# Side-chain swaps in a minibinder for Thermofilum NADH-quinone oxidoreductase subunit C

A methionine on a helix of the target, NADH-quinone oxidoreductase subunit C from Thermofilum, sits among leucines from nearby loops. Beside this greasy patch run strands bearing both hydrophobic and charged side chains. A 93-residue helical minibinder lies across both surfaces.

Target sequence: MEAREVLRSLEAEGVLSGLRQLRPRRWSAAVEPGNIRRLAERMGSLKAHFSALTCIDLGDRFELIYHFDLEGELVNVSTLVPKALPALPSIADIHPPADFYEREVAEMFGVKFEGAPRSGRLLLPEDWPPGEYPLRRW

Starting binder: GSDALDAAVARLLRALEHRDDDDLETLIRLFQRIRRIQATSRADELLASILHNLAIAYVHMVEEDRDDEDIEDARDALIEAIRRFYRRFRRRH

Backbone model:
């Protein structure tokens, strides 16, 4: 099945919304926070590769972008979280490489990934002040 | 080493400060160069990872044709984050 057909199927079942092709082999879509694990499971079953998780501070909210590679098609799926309650479910149990990116985003922006194991500092030094997030705009 | 990373970061900062979407290819090349620089310290590794995240996110916003004000704000925040991070980790080591 071609990636275009797969992605449209995910949109039709409500896992994704706002699906657009930005240019050849580049797709953009949105996902509600409550559907992130369902998206991750569907991408896993489709043999997509999790490439990265990135975060943008938009002032009053964070935008997180899940980057998947589905048979050479790059699919960027965005979700928005309020800065006051910045939490999302972890997908590291489904896509193990996401563990590093989730921990990086948590340290840099202060987003909490529910269901991820608590661990020590990945990148920031031990004496970094709690509640200071180096990539926030504030 | 650290000199190569510093030079790449300086070029990235200049490209970001120009407010010129025609520099997108330049940003992608600078990003790819930064990814290839082998980290020699935890601070270098962190800086490279953060720059990778922010560059991908910025390129994504430009490709989605977001509002100019949002792109400008993200550019300014990225520039400030790089400078603050650099000052804290380079000057303290």
């Amino acid at each position: 099945m071609e990636a275009r057909e797969v992605l449209r199927s995910l949109e039709a079942e409500g896992v994704l919304s706002g699906l657009r092709q930005l240019r050849p082999r580049r797709w953009s879509a949105a996902v509600e926070p409550g559907n992130i694990r369902r998206l991750a499971e569907r991408m896993g079953s489709l043999k997509a590769h999790f490439s990265a998780l990135t975060c943008i501070d938009l002032g009053d909210r964070f935008e997180l972008i899940y980057h998947f590679d589905l048979e050479g098609e790059l699919v960027n799926v965005s979700t928005l979280v309020p800065k006051a309650l910045p939490a999302l479910p972890s997908i590291a149990d489904i896509h193990p490489p996401a563990d590093f990116y989730e921990r990086e985003v948590a340290e840099m922006f202060g987003v909490k990934f529910e269901g991820a194991p608590r661990s020590g500092r990945l990148l920031l030094p031990e004496d970094w002040p709690p509640g200071e997030y180096p990539l926030r705009r504030w | 080493g650290s000199d190569a990373l510093d030079a790449a970061v300086a070029r990235l900062l200049r490209a970001l400060e120009h407010r010129d979407d025609d520099d997108l290819e330049t940003l992608i090349r600078l990003f790819q160069r930064i990814r290839r620089i082998q980290a020699t310290s935890r601070a270098d590794e962190l800086l490279a990872s953060i720059l990778h995240n922010l560059a991908i996110a910025y390129v994504h916003m430009v490709e989605e044709d977001r509002d100019d004000e949002d792109i400008e704000d993200a550019r300014d925040a990225l520039i400030e984050a790089i400078r603050r991070f650099y000052r804290r980790f380079r000057r303290r080591h």

The structures and effects on binding described here are a model's presumably reasonable guesses, not measurements. Every swap is in the binder, and each design is built from and compared with the current lead, initially the starting binder. Swaps carry forward only when a design takes the lead.

## Design 1: aspartate in place of Glu25, glutamine in place of Ile28, serine in place of Ile56

Glu25 and Ile28, on helix 2, have no steady target contact, while the binder's Ile56, on helix 3, rests against target Thr54. What does a more polar face do?

Prediction: This design is predicted to bind much more tightly and becomes the current lead. Ser56 hydrogen-bonds to target Thr54, Asp25 forms a salt bridge with target Arg23, and Gln28 grazes target Arg23 and Arg26. Polar partners plausibly suit these polar residues, though no swap can be credited alone.

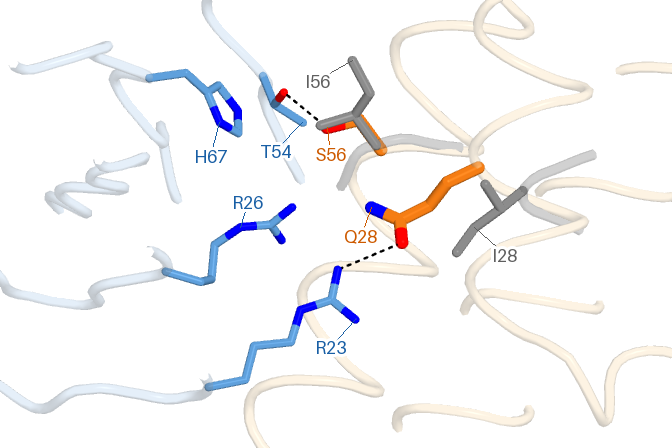
Ser56 and Gln28 near target Thr54, Arg23 and Arg26, with old side chains gray, new ones orange and target residues blue. Only one of the repeated predictions is pictured each time, with dashes for its possible hydrogen bonds; the text counts only contacts that most of the models share.

## Design 2: lysine in place of Asn53, phenylalanine in place of His60

On helix 3, Asn53 hydrogen-bonds to the target's Cys55 backbone and touches its Phe109 and Leu135. His60 hydrogen-bonds to target Glu63 and touches target Ile65. How do a charge and a nonpolar ring compare?

Prediction: The pair is expected to bind more weakly. The binder shifts, Lys53 pairs with target Glu104, and Phe60 spreads over target Ile56, Ile65, His67 and Asn76. Losing the old hydrogen bonds may outweigh these gains.

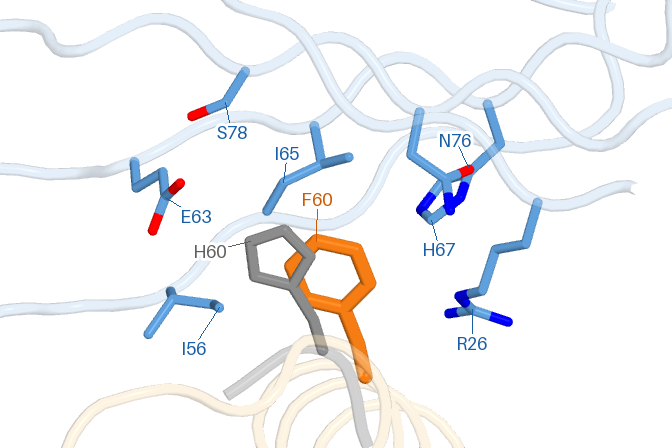
Phenylalanine in place of His60, near target Ile56, Ile65, His67 and Asn76.

## Design 3: valine in place of His60, leucine in place of Met61, valine in place of Phe89

His60 meets target Glu63 and Ile65, neighboring Met61 touches target Ile56, and Phe89 on helix 4 touches target Trp128. What happens with branched hydrocarbons here?

Prediction: Computed binding is about the same. Val60 and Leu61 keep the hydrophobic contacts, while Val89 loses its partner. Neither the histidine's hydrogen bond nor the tryptophan contact seems essential.

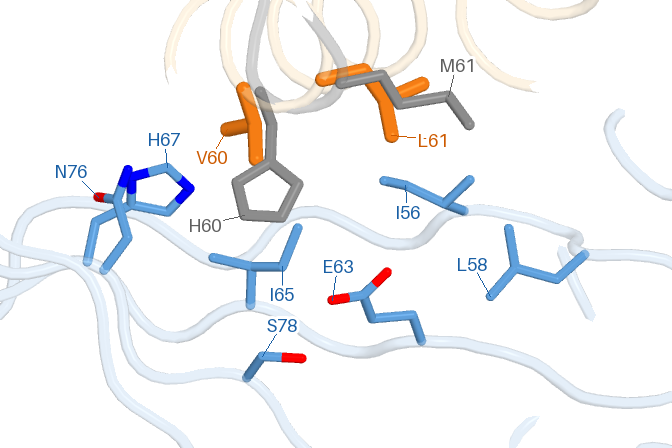
Valine in place of His60 and leucine in place of Met61, near target Ile56 and Ile65.

## Design 4: glutamate in place of Gln28, leucine in place of Ile50, glutamine in place of Met61

Gln28 grazes target Arg23 and Arg26. On helix 3, Ile50 touches target Leu135 and Met61 touches target Ile56. Where does this mixture lead?

Prediction: Weaker binding is predicted, although Glu28 pairs with target Arg26 and Leu50 also reaches target Met108. Polar Gln61 may suit target Ile56 poorly, but the contacts give no clear explanation.

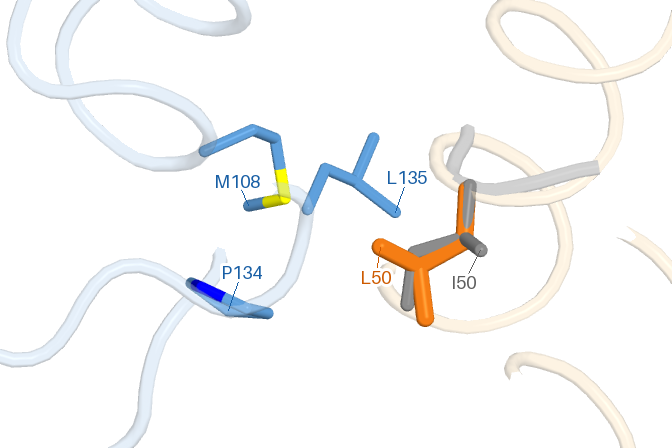
Leucine in place of Ile50, near target Met108 and Leu135.

## Design 5: asparagine in place of Asp25, leucine in place of Phe89

Asp25 pairs with target Arg23, and Phe89 leans on target Trp128. How much do the charge and the ring matter?

Prediction: The design is predicted to bind about as tightly as the lead. Neither new residue holds a steady contact, so both interactions look dispensable.

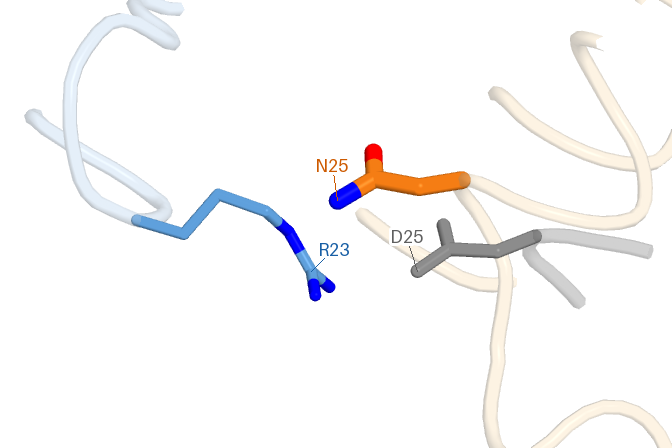
Asparagine in place of Asp25, with target Arg23.

## Design 6: arginine in place of His60, asparagine in place of Arg66, phenylalanine in place of Arg84

His60 and the loop residue Arg66 both engage target Glu63, while Arg84 on helix 4 skims target Pro134. What follows from moving the positive charge?

Prediction: Far weaker binding is expected, and the model finds no reliable placement for the binder. Arg60 may fit badly beside the target's isoleucines, or Arg66's salt bridge may be missed.

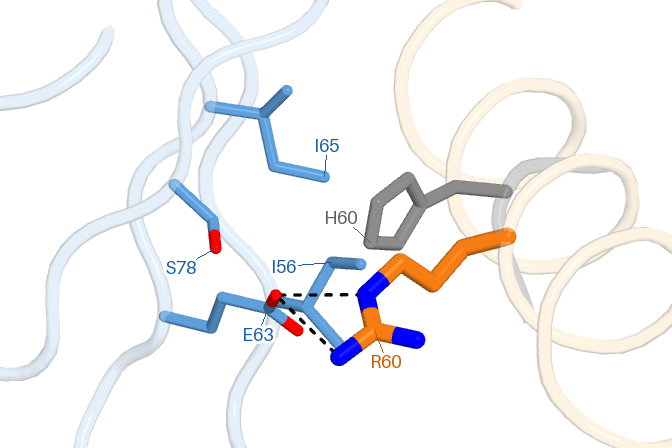
Arginine in place of His60, with target Ile56, Glu63 and Ile65.

## Design 7: valine in place of Asp22, tyrosine in place of His60

Asp22 sits in a loop without a steady target contact, and His60 lies against target Glu63 and Ile65. How does a phenol ring fare?

Prediction: This design is predicted to bind more tightly and becomes the current lead. Tyr60 covers target Ile56, Glu63 and Ile65 and hydrogen-bonds to that glutamate. Val22 has no steady contact, so the likelier cause is tyrosine's combination of broad ring and hydroxyl, though it is not tested alone.

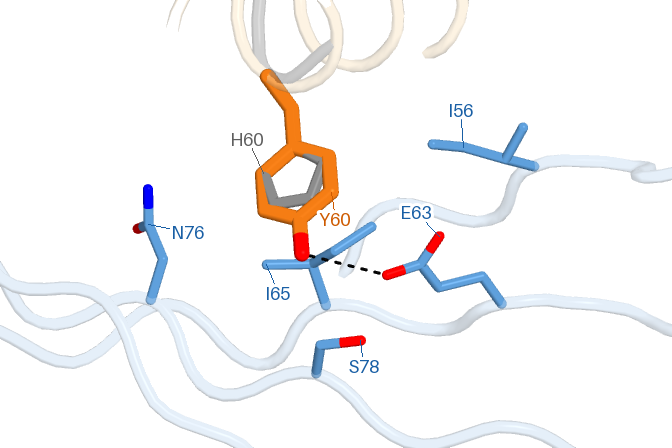
Tyrosine in place of His60, near target Ile56, Glu63 and Ile65.

## Design 8: valine in place of Ala57, glutamate in place of Tyr60, glutamine in place of Glu63

On helix 3, Ala57 and Tyr60 touch target Ile56, and the binder's Glu63 pairs with target Arg23 and Arg26. What does reworking this stretch do?

Prediction: The design is modelled to bind much more weakly, with no dependable pose. Glu60 would face the target's own Glu63, Gln63 cannot form salt bridges, and Val57 may crowd the strand.

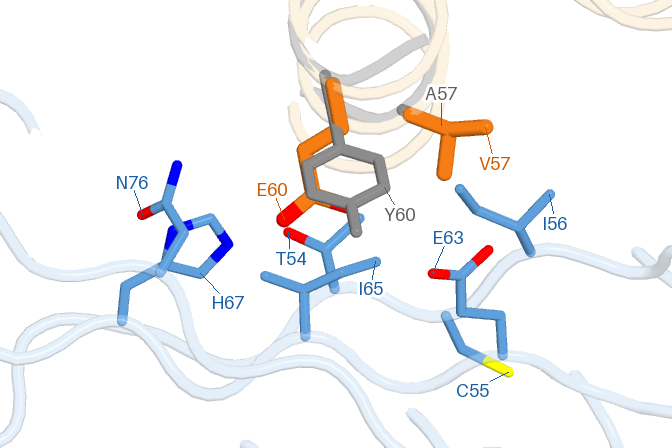
Glutamate in place of Tyr60 and valine in place of Ala57, laid onto the lead's pose near target Ile56 and Glu63.

## Design 9: glutamate in place of Gln32, glutamine in place of Asn53, phenylalanine in place of Ala74

Gln32 on helix 2 and Ala74 on helix 4 lack steady contacts, while Asn53 bonds to the target's Cys55 backbone. What does extra reach bring?

Prediction: Expected binding hardly changes. Gln53 keeps that bond and adds others to the target's Leu53 backbone and Glu104. Phe74 meets target Ile56 and Arg137, and Glu32 stays free. More contacts need not mean tighter predicted binding.

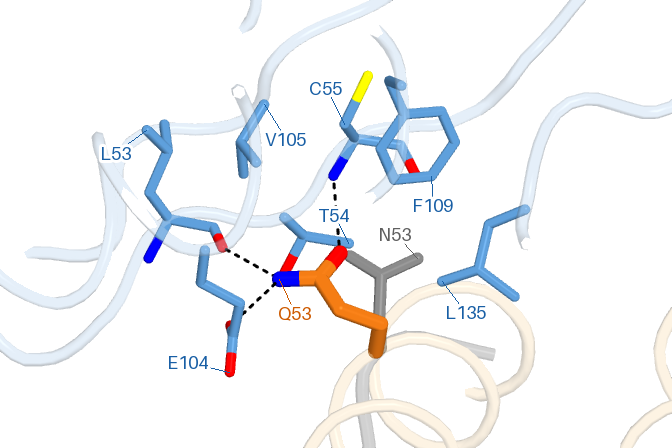
Glutamine in place of Asn53, near target Leu53, Cys55 and Glu104.

## Design 10: leucine in place of Glu45, phenylalanine in place of Leu46

On helix 3, Glu45 skims target Leu123, and Leu46 nestles against target Met108, Leu123 and Leu124. How does this patch take more hydrophobic bulk?

Prediction: Binding is predicted to stay level. Leu45 touches target Phe100 and Leu123, while Phe46 trades target Met108 for Pro134. The patch appears to accept either arrangement.

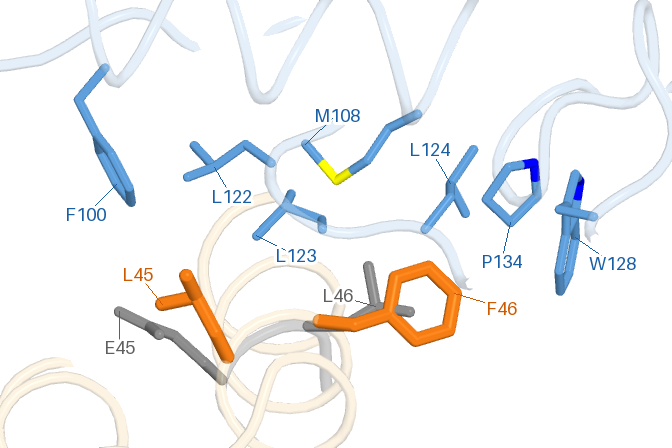
Leucine in place of Glu45 and phenylalanine in place of Leu46, near target Phe100, Met108 and Leu123.

## Design 11: asparagine in place of Arg35, phenylalanine in place of Ala57

Arg35 on helix 2 pairs with target Glu104, and Ala57 touches target Ile56. What comes of shortening one and enlarging the other?

Prediction: Much weaker binding is computed, and the binder's position becomes uncertain. The missing salt bridge, a ring too large for alanine's space, or both could be responsible.

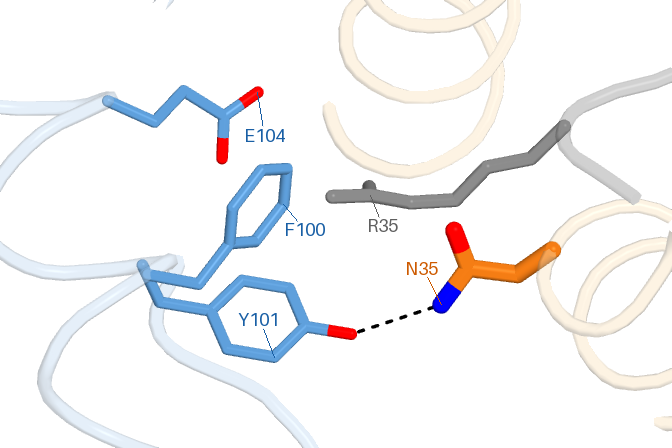
Asparagine in place of Arg35, with target Phe100, Tyr101 and Glu104.

## Design 12: tryptophan in place of Ser49, tyrosine in place of Glu64, tryptophan in place of Ala77

On helix 3, Ser49 hydrogen-bonds to target Glu104, and Glu64 engages target Arg20 and Ser28. Ala77 on helix 4 brushes target Arg137. How do large rings behave here?

Prediction: This design is predicted to bind far more weakly and yields no trustworthy pose. The rings replace polar contacts and may hold the helices away from the target.

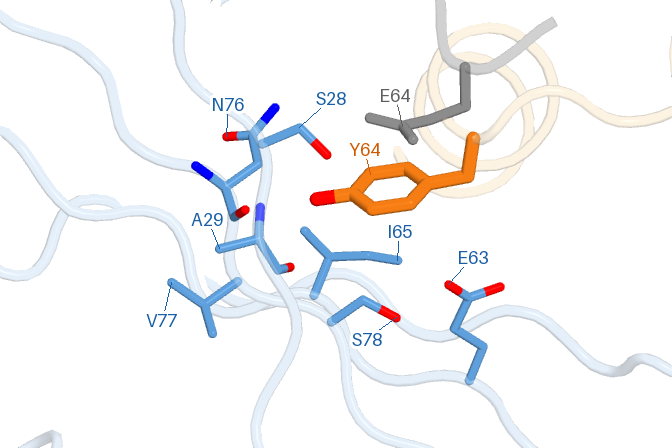
Tyrosine in place of Glu64, laid onto the lead's pose near target Ser28, Ile65 and Asn76.

## Design 13: methionine in place of Leu46, valine in place of Ser56

Leu46 touches target Met108, Leu123 and Leu124, and Ser56 sits against target Thr54. What do these modest swaps change?

Prediction: The pair is expected to bind more weakly. Met46 exchanges target Leu123 for Trp128, and Val56 still touches target Thr54. A branched, nonpolar residue may suit position 56 less well than serine, echoing Design 1, but methionine could contribute.

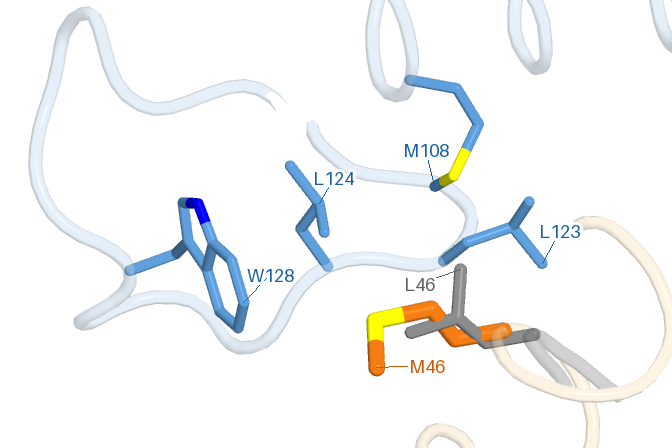
Methionine in place of Leu46, near target Met108, Leu124 and Trp128.

## Design 14: valine in place of Ala57, leucine in place of Glu64, glycine in place of Ala77

Ala57 touches target Ile56, Glu64 engages target Arg20 and Ser28, and Ala77 brushes target Arg137. What is the effect of this nonpolar set?

Prediction: Predicted binding is much weaker. Val57 still meets target Ile56 and Leu64 finds target Ile65 and Asn76, but the binder shifts and Asn53 loses its bond to target Cys55. Valine may wedge the helix away, although the other swaps cloud the picture.

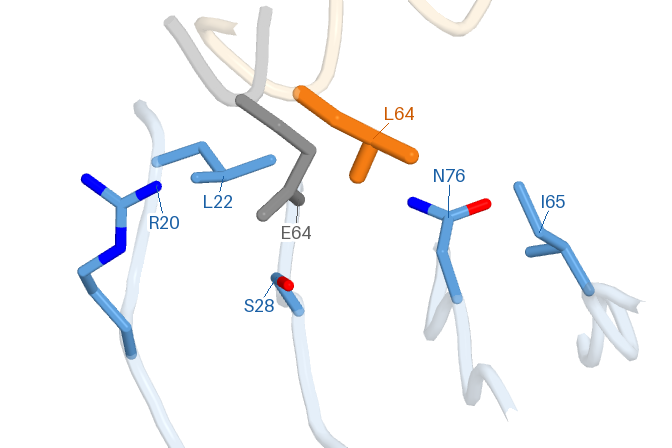
Leucine in place of Glu64, near target Arg20, Ile65 and Asn76.

## Design 15: leucine in place of Glu45, glutamine in place of Asn53

Glu45 skims target Leu123, and Asn53 bonds to the target's Cys55 backbone. How do these two earlier swaps combine?

Prediction: No real change in binding is predicted. Leu45 again reaches target Phe100, and Gln53 repeats its wider hydrogen bonding. Perhaps a longer, more flexible amide costs as much as it gains.

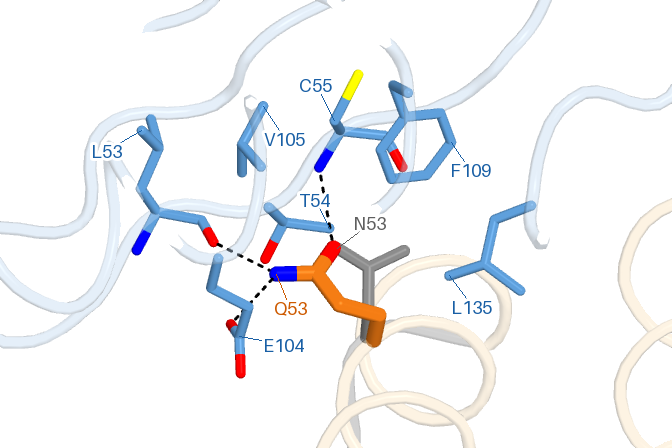
Glutamine in place of Asn53, with target Leu53, Cys55 and Glu104.

## Design 16: glycine in place of Ala57, phenylalanine in place of Met61, glutamine in place of Asp73

Ala57 and Met61 both touch target Ile56, while Asp73 on helix 4 grazes target Arg137. What happens when bulk moves along the helix?

Prediction: The design is modelled to bind far more weakly. Gly57 only skims the target, Phe61 reaches target Ile56 and Leu58, and Gln73 still grazes target Arg137. The salt bridge from Arg35 to target Glu104 disappears. Glycine may loosen both the packing and the helix.

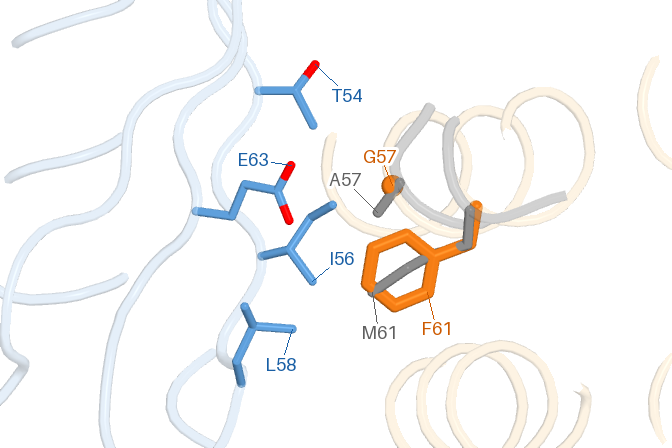
Glycine in place of Ala57 and phenylalanine in place of Met61, near target Thr54, Ile56 and Leu58.

## Design 17: glutamine in place of Arg42, phenylalanine in place of Ile50

On helix 3, Arg42 lies against target Leu123, and Ile50 against target Met108 and Leu135. How do an amide and a ring serve?

Prediction: Binding is expected to weaken. Gln42 adds a bond to the target's Leu123 backbone, and Phe50 also touches target Pro134, so the contacts leave the decline unexplained.

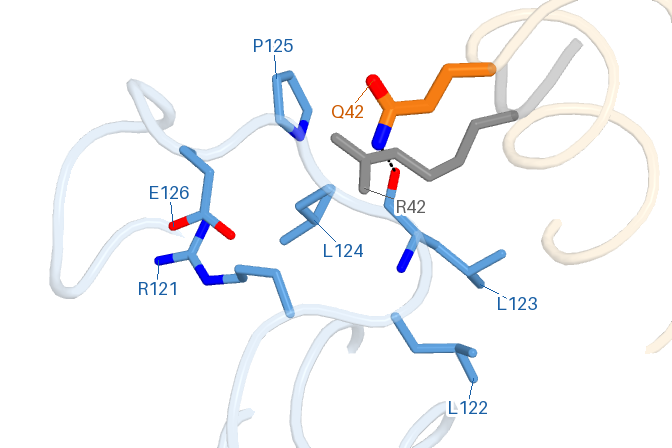
Glutamine in place of Arg42, beside target Leu122, Leu123 and Leu124.

## Design 18: isoleucine in place of Gln28, glycine in place of Leu46, tyrosine in place of Ala57

Gln28 now has no steady contact, Leu46 sits in the patch around target Met108, and Ala57 faces target Ile56. What does redistributing size do?

Prediction: Far weaker binding is predicted, with no convincing placement. Gly46 presumably leaves the greasy patch uncovered, and Tyr57 may not fit.

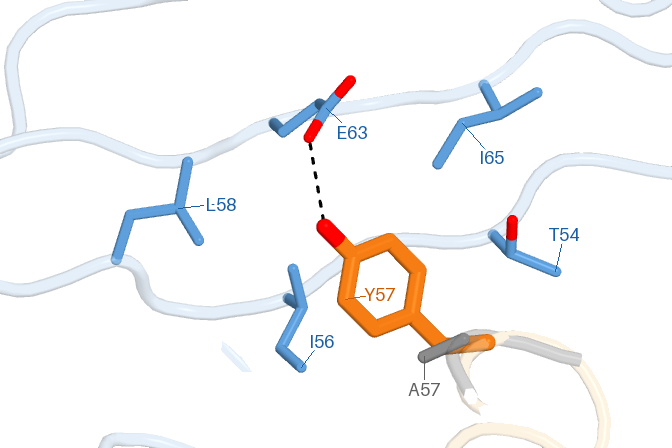
Tyrosine in place of Ala57, with target Thr54, Ile56 and Leu58.

## Design 19: glutamine in place of Asn53, threonine in place of Glu64

Asn53 bonds to the target's Cys55 backbone, and Glu64 engages target Arg20 and Ser28. How do neutral polar replacements compare?

Prediction: Computed binding stays about even. Gln53 bonds as before, while Thr64 only brushes target Arg20, Leu22 and Ser28. Glu64's salt bridge thus seems expendable, unless Gln53 compensates.

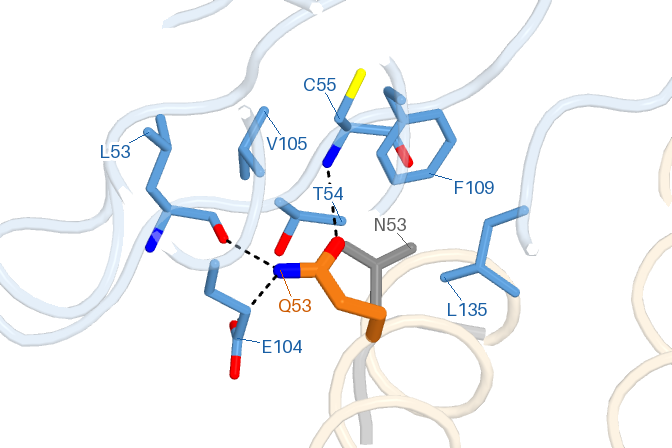
Glutamine in place of Asn53, near target Leu53, Cys55 and Glu104.

## The overall lead

Design 7 is the best overall, predicted to bind much more tightly than the starting binder through a confidently modelled interface. It carries Asp25, Gln28 and Ser56 from Design 1, plus Val22 and Tyr60.

Final sequence: GSDALDAAVARLLRALEHRDDVDLDTLQRLFQRIRRIQATSRADELLASILHNLASAYVYMVEEDRDDEDIEDARDALIEAIRRFYRRFRRRH

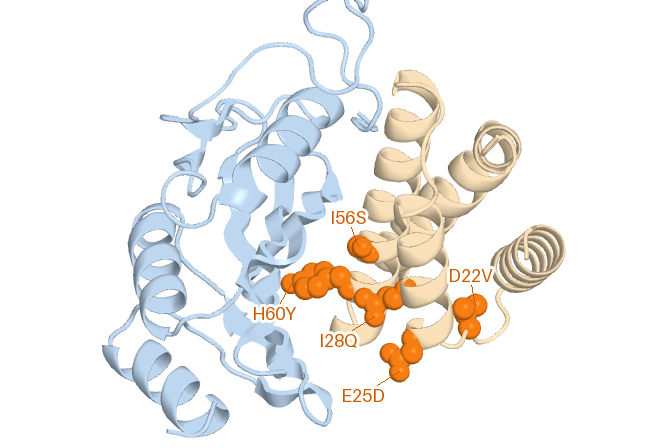
The final complex, with the target pale blue, the binder pale orange and the side chains that differ from the start as orange spheres.

## What this target wants

The predictions favor an interface carried by binder helix 3. Against the target's strands, they favor small, polar serine at position 56, alanine at 57, and tyrosine at 60, whose ring covers isoleucines while its hydroxyl can reach target Glu63. Position 53 takes either asparagine or glutamine to bond with the target's Cys55 backbone.

The patch of target Met108, Leu123 and Leu135 is best served by hydrophobic residues: leucine or phenylalanine at binder position 46 and isoleucine at 50. Methionine or leucine at 61 covers target Ile56. Around the edge, the lead pairs binder Arg35, Glu63 and Arg66 with opposite charges, whereas the salt bridges of binder Asp25 and Glu64 appear optional.

The predictions argue against replacing Ala57 with anything larger or with glycine, putting a charge at 60, stripping the side chain from 46, or loading 49, 64 and 77 with rings together. Each warning comes from combined swaps, so the blame on any single position remains an inference.